# Swapping side chains on a minibinder for a bacterial phosphorylmutase

The target was bacterial carboxyvinyl-carboxyphosphonate phosphorylmutase, in a sequence that may represent just one domain: MPFPFLLTARAENLLHGRMDFDDTLRRLVAYAEAGAHVLYAPGLRTREEIIAVVRAVAPRPVNVLMGIGGVTLSVADLSECGVKRISVGSSLARAAFGGLHRAAEEIRNSGTFNYAAQALPFDQLNTLFKD

The starting design was a 67-residue minibinder: GLEIVFDFDEKEFLKAMENLTVSFDLKDGDTPEERKRSISKTLKEYLKEMRDFFKKYITRIRIRRKN

Structure prediction before any mutation:
Amino acid sequence: MPFPFLLTARAENLLHGRMDFDDTLRRLVAYAEAGAHVLYAPGLRTREEIIAVVRAVAPRPVNVLMGIGGVTLSVADLSECGVKRISVGSSLARAAFGGLHRAAEEIRNSGTFNYAAQALPFDQLNTLFKD
Amino acid sequence: GLEIVFDFDEKEFLKAMENLTVSFDLKDGDTPEERKRSISKTLKEYLKEMRDFFKKYITRIRIRRKN
């Protein structure tokens, strides 16, 4: 089968606090029981929360959102928790624009070009786009 | 002083940036090295999308003198 159908169920009710987490967990379990192939709860922030979700819906895969402020879990941490997909939204694109914006602010505010020390050399940039 | 000028439609730019998303799949049984290779493959494909974005938008950001 070239393209299996995947139904991702997303719990968007997560607020802050432990009471909101319990409700999110209940929703994800219900989605898994209803046949969702992948479970996704943006807003899971801690190792404990992620492990609890992974265990509760096993063996169904769990997707988590990274690239948000205040969350420092690594790929290795998430793999150890049993996560099967890591989404980062547009955070890589926004990080790239952030570098451009900070460089432009240096020229505007200070009239200096110190940002260039962190710029990729052009030959390295060419290598990034070659297969 | 100086100001930063965007020579493109800002709503179109923001929508294009919002849609530059990526996800990484973690397979059961992958070693750390296999995981790095899978992530690197996904990132290589993503960088091609970023090149198109650079060509369209980022080369049209200028700094000019304020009047």

The site combined a target strand, Arg85 to Gly89, with the helices around it. The binder's second strand paired with that strand through backbone hydrogen bonds. Its first strand and first helix met the target's helical stretch from Leu92 to Arg108, while its second helix reached from target Val75 to the target's C-terminal residues.

Every structure and binding outcome here was computed, and none was measured in an assay. Each mutant was built on the current lead, the best design so far, and compared with it.

## Thr31 to Ser

In terms of predicted binding, Thr31 to Ser was neither a gain nor a loss relative to the starting design. The swap removed a methyl group from a binder loop, where neither residue kept up any contact with the target. It was not kept.

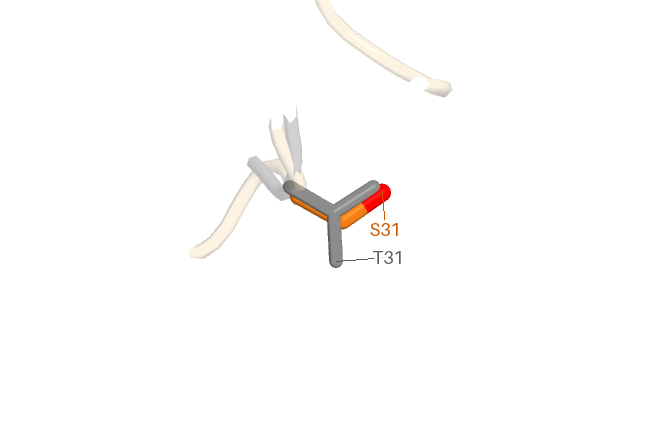
Thr31 to Ser, with the old side chain in gray and the new one in orange; target residues, blue in close-ups, are too distant to appear. Throughout, dashed lines are the polar contacts of just the one model drawn; some don't hold up in repeat predictions, and the text doesn't count them.

## Leu26 to Lys

The Leu26 to Lys mutant was expected to bind less tightly than the current lead. In the loop after the binder's second strand, leucine had nestled against target Ser79, Lys84 and Ile86. Lysine held on only to Lys84, backbone hydrogen bond included, and binder Arg35 also lost its hydrogen bond to target Ser79.

A branched, nonpolar side chain probably filled this spot better than a flexible one that brought positive charge near a target lysine. Leucine stayed.

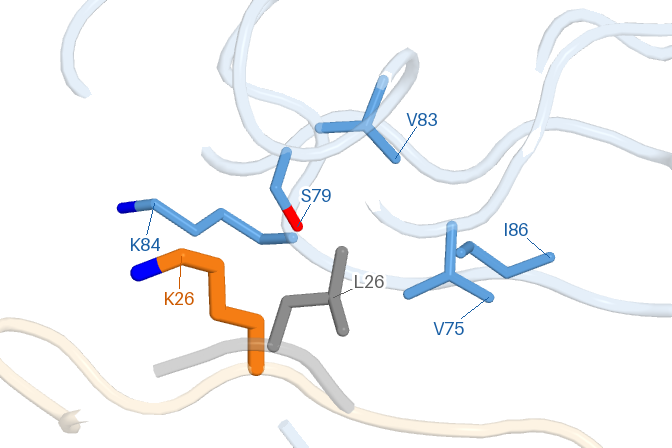
Leu26 to Lys, with target Val75, Ser79, Val83, Lys84 and Ile86.

## Ser38 to Asn and Ser40 to Glu

With Ser38 to Asn and Ser40 to Glu together, the modelled interface bound no differently. Both positions lay in the binder's second helix and had no lasting contact with the target before or after, so the new amide and carboxylate apparently found no partner there. Both serines remained.

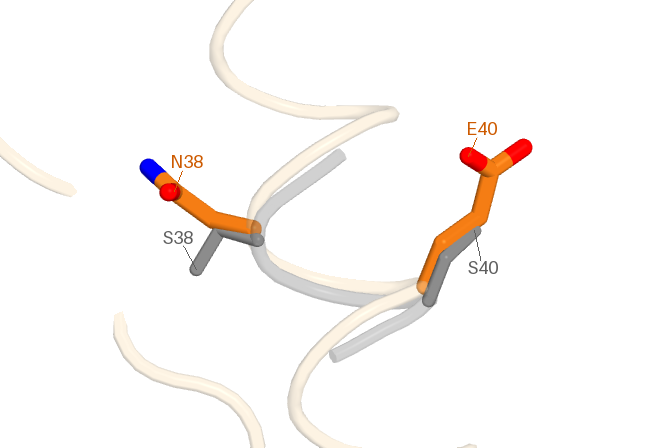
Ser38 to Asn and Ser40 to Glu, with no target residue near enough to show.

## Leu47 to Pro

Relative to the current lead, Leu47 to Pro was predicted to disfavor complex formation. Either residue at this position in the binder's second helix only grazed target Leu128 and Phe129, and binder Val22 even gained contacts with target Val88 and Leu92.

The contacts therefore did not explain the loss. Proline lacks the backbone NH used in helical hydrogen bonds and may have strained this particular turn. The swap was dropped.

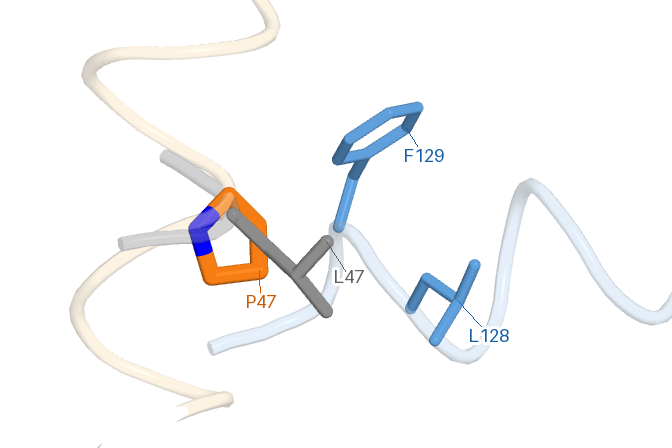
Leu47 to Pro, with target Leu128 and Phe129.

## Glu3 to Tyr and Phe24 to Tyr

For computed binding, Glu3 to Tyr plus Phe24 to Tyr was a large step backward. Position 3, in the binder's first strand, had no stable target contact in either form. In the second strand, Tyr24 preserved the backbone hydrogen bond to target Ile86 but lost phenylalanine's packing against target Val88.

The added hydroxyl may have fitted poorly in nonpolar surroundings and displaced the ring. Neither swap was tested alone, however, so the blame could not be assigned. Both were discarded.

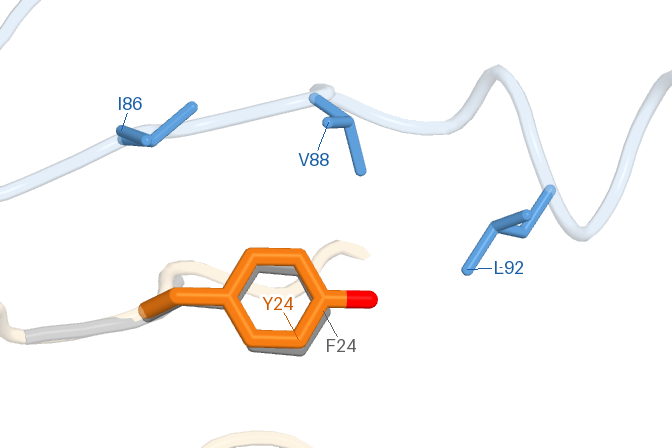
Phe24 to Tyr, with target Ile86, Val88 and Leu92.

## Arg35 to Met

The Arg35 to Met mutant was expected to bind about as well as the current lead. From the binder's second helix, arginine had leaned on target Val75 and hydrogen-bonded to target Ser79, whereas methionine simply rested against Ser79. That suggested the hydrogen bond was dispensable, but with nothing gained, arginine stayed.

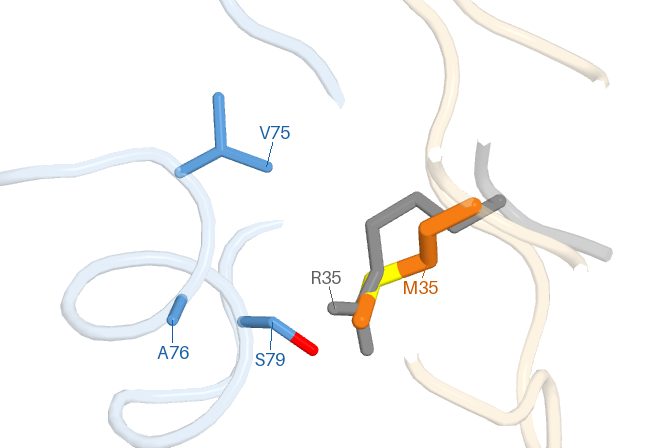
Arg35 to Met, with target Val75, Ala76 and Ser79.

## Glu18 to Ser

After Glu18 to Ser, the interface bound much the same in the prediction. Both residues only brushed target Ser90 from the binder's first helix, so glutamate's length and charge probably contributed little. The swap was set aside.

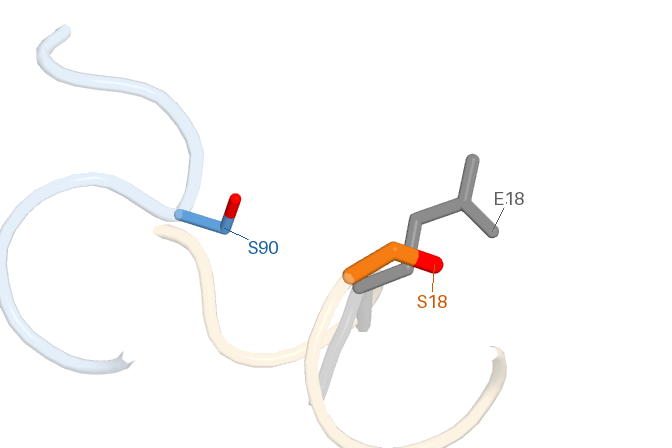
Glu18 to Ser, with target Ser90.

## Phe6 to Tyr

Compared with the current lead, Phe6 to Tyr seemed to favor complex formation in the model. The ring, on the binder's first strand, still lay against target Phe97, and the residue now formed a hydrogen bond with target His101. Nearby, binder Ile4 gained contact with target Arg108.

Tyrosine likely suited this spot because it preserved aromatic packing while offering a hydroxyl to a polar neighbor. This mutant became the current lead.

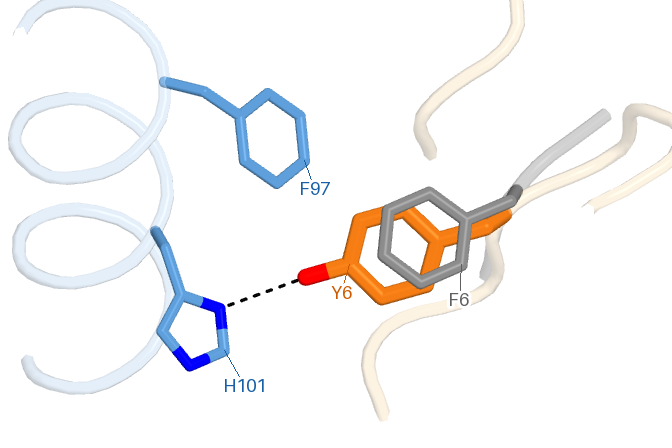
Phe6 to Tyr, with target Phe97 and His101.

## Ser23 to Ala

Ser23 to Ala brought neither a gain nor a loss in predicted binding. On the binder's second strand, alanine gave up serine's hydrogen bond to target Ser87 but still sat against target Arg85 and Ser87. The bond may have been worth little more than one to water. The lead kept serine.

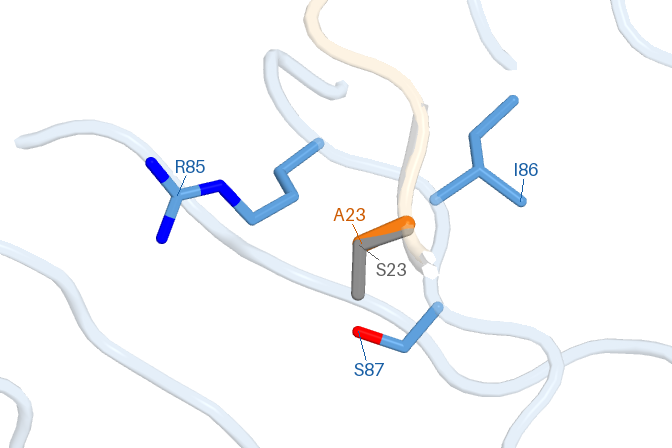
Ser23 to Ala, with target Arg85, Ile86 and Ser87.

## Met50 to Leu

The Met50 to Leu mutant was predicted to hold the target about as tightly as the current lead. Both side chains reached target Ala93 from the binder's second helix, and binder Leu26 picked up a contact with target Val83. One medium-sized hydrophobic residue apparently stood in for another. Methionine was retained.

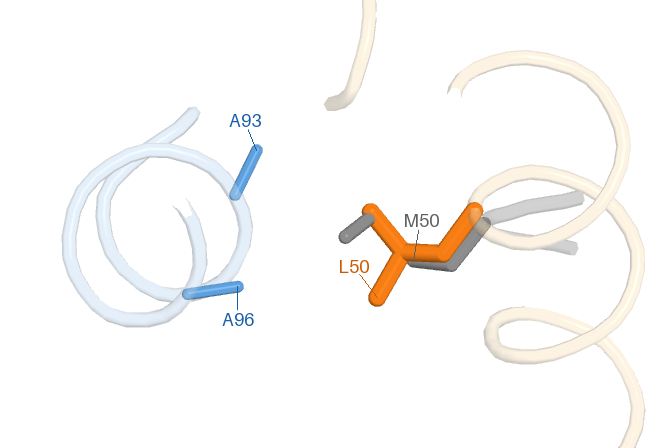
Met50 to Leu, with target Ala93 and Ala96.

## Leu20 to Glu and Arg51 to Lys

With Leu20 to Glu and Arg51 to Lys, the computed interface bound no differently. Leucine, in a binder loop, had pressed against target Ala93, while glutamate only skimmed target Gly89, Ser90 and Ala93. In the second helix, lysine lost arginine's contact with target Phe129.

Elsewhere, binder Met17, Val22 and Leu26 gained contacts with target Ala93, Leu92 and Val83, respectively, which may have offset those losses. Neither swap was carried forward.

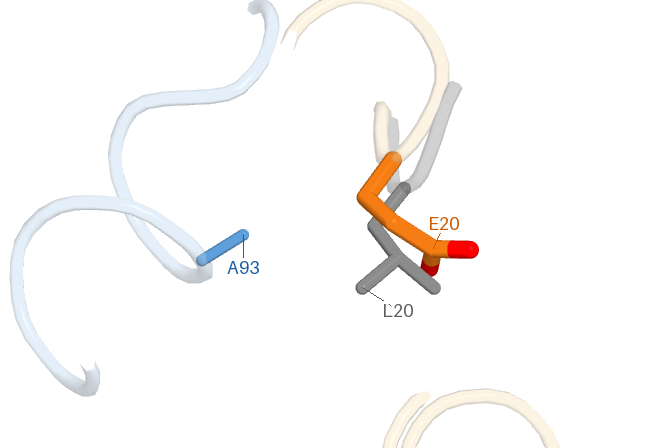
Leu20 to Glu, with target Ala93.

## Tyr57 to His

Relative to the current lead, Tyr57 to His was predicted to favor complex formation. Neither residue, at the end of the binder's second helix, engaged the target consistently. Other contacts shifted: binder Tyr6 now packed against target His101, and binder Met50 and Phe54 against target Ala96. Meanwhile, binder Leu2 lost touch with target Ile107, as did binder Ile63 with target Ala104.

The smaller ring may have let the binder settle differently, though no direct contact explained the gain. His57 joined Tyr6 in the current lead.

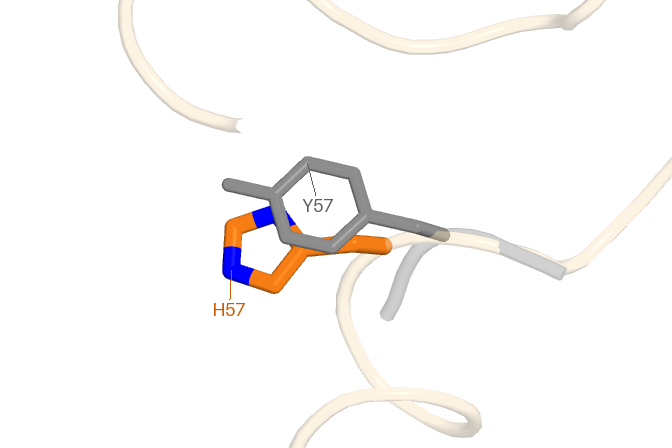
Tyr57 to His, with no target residue close enough to draw.

## Leu2 to Lys

In modelled binding, Leu2 to Lys was neither an advance nor a setback. Both residues lay against target Arg108 from the binder's first strand, with lysine's hydrocarbon stem perhaps substituting for leucine despite the like charges. The swap was not adopted.

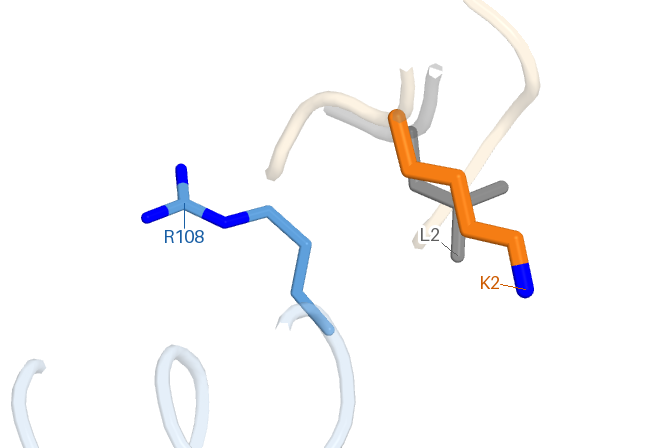
Leu2 to Lys, with target Arg108.

## Ser23 to Ala on the His57 background

Built on the updated lead, the Ser23 to Ala mutant was again expected to bind about equally well. Alanine maintained contact with target Arg85 and Ser87 without the hydrogen bond to Ser87. This time binder Phe54 also came away from target Ala96, at no evident cost. Serine stayed.

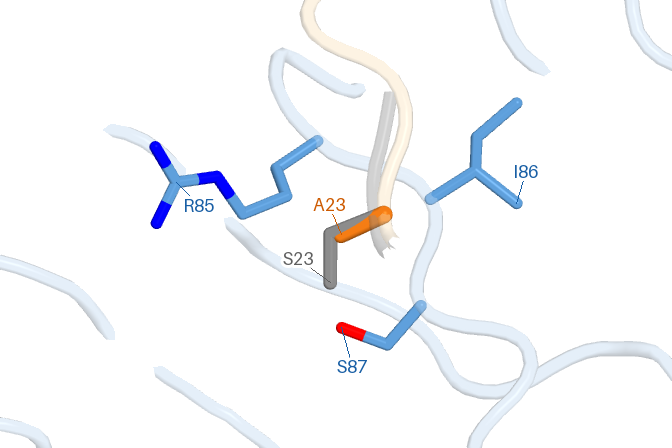
Ser23 to Ala, beside target Arg85, Ile86 and Ser87.

## Glu45 to Pro and Ile58 to Leu

With Glu45 to Pro and Ile58 to Leu, the interface was predicted to bind better. Position 45, in the binder's second helix, had no persistent target contact either way. In the following loop, Leu58 touched target Phe97 and Leu100, just as isoleucine had. Binder Met17 gained contact with target Ala93, and binder Lys48 recovered a salt bridge to target Asp131 seen in the starting design. Binder Met50 lost contact with target Ala96.

Leucine's different branching may have fitted the nonpolar patch better, or proline may have adjusted the helix. Neither swap was isolated, and both entered the current lead.

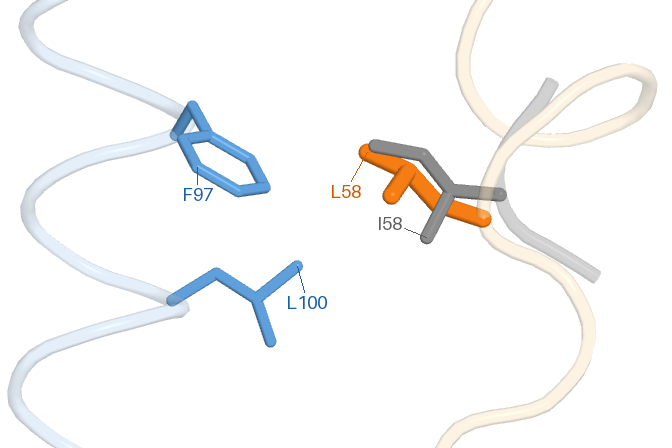
Ile58 to Leu, with target Phe97 and Leu100.

## Leu2 to Lys and Ser23 to Ala

Together, Leu2 to Lys and Ser23 to Ala seemed to leave modelled complex formation unaffected. These strand positions behaved as they had separately. Binder Lys2 stayed against target Arg108, and binder Ala23 stayed against target Arg85 and Ser87 while forfeiting the hydrogen bond. Neither swap was kept.

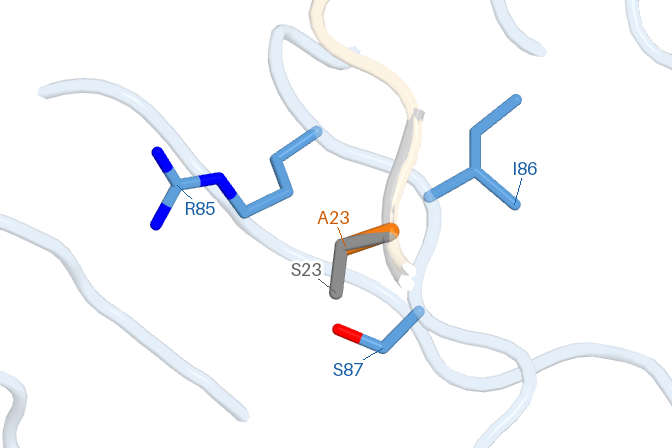
Ser23 to Ala, alongside target Arg85, Ile86 and Ser87.

## The final design

The best design carried Phe6 to Tyr, Glu45 to Pro, Tyr57 to His and Ile58 to Leu. It was predicted to bind far better than the starting design, and its interface was modelled with confidence.

Its sequence was: GLEIVYDFDEKEFLKAMENLTVSFDLKDGDTPEERKRSISKTLKPYLKEMRDFFKKHLTRIRIRRKN

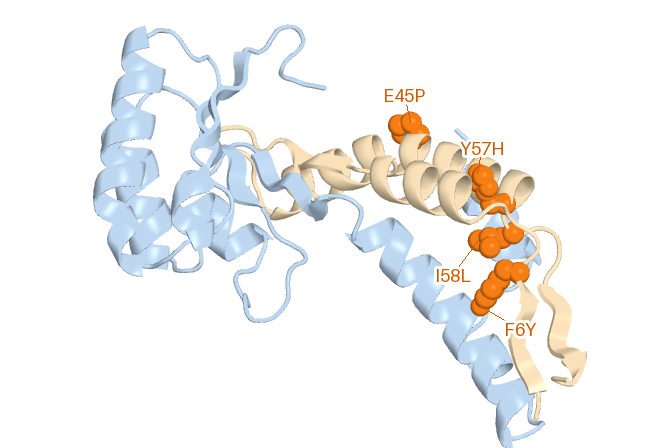
The whole final complex, with the target in pale blue, the binder in pale orange and side chains that differ from the start as orange spheres.

## What this target wants from a binder

The predictions favored backbone pairing supported by nonpolar side chains. Binder Val22, Phe24 and Leu26 hydrogen-bonded to the target backbone between Lys84 and Gly89, with phenylalanine covering target Val88 and leucine tucked beside target Ile86.

Along the target's helical stretch, they favored tyrosine at binder position 6, where it could both meet target Phe97 and hydrogen-bond to target His101. Hydrophobic binder residues Phe13, Met17 and Leu58 also gathered around Phe97, and either methionine or leucine at position 50 served against target Ala93. Binder His57 appeared to help indirectly, while Pro45 and Leu58 were supported only as a pair.

Binder Asp25, Asp28 and Lys48 complemented the charges of target Arg85, Lys84 and Asp131, though no swap tested them. The hydrogen bonds from binder Ser23 and Arg35 looked optional.

The predictions argued against lysine at binder position 26, proline at 47 and, most strongly, tyrosines at 3 and 24 together. Those warnings were specific to position, since a new proline and a phenylalanine-to-tyrosine swap each appeared in both a favored and a disfavored mutant.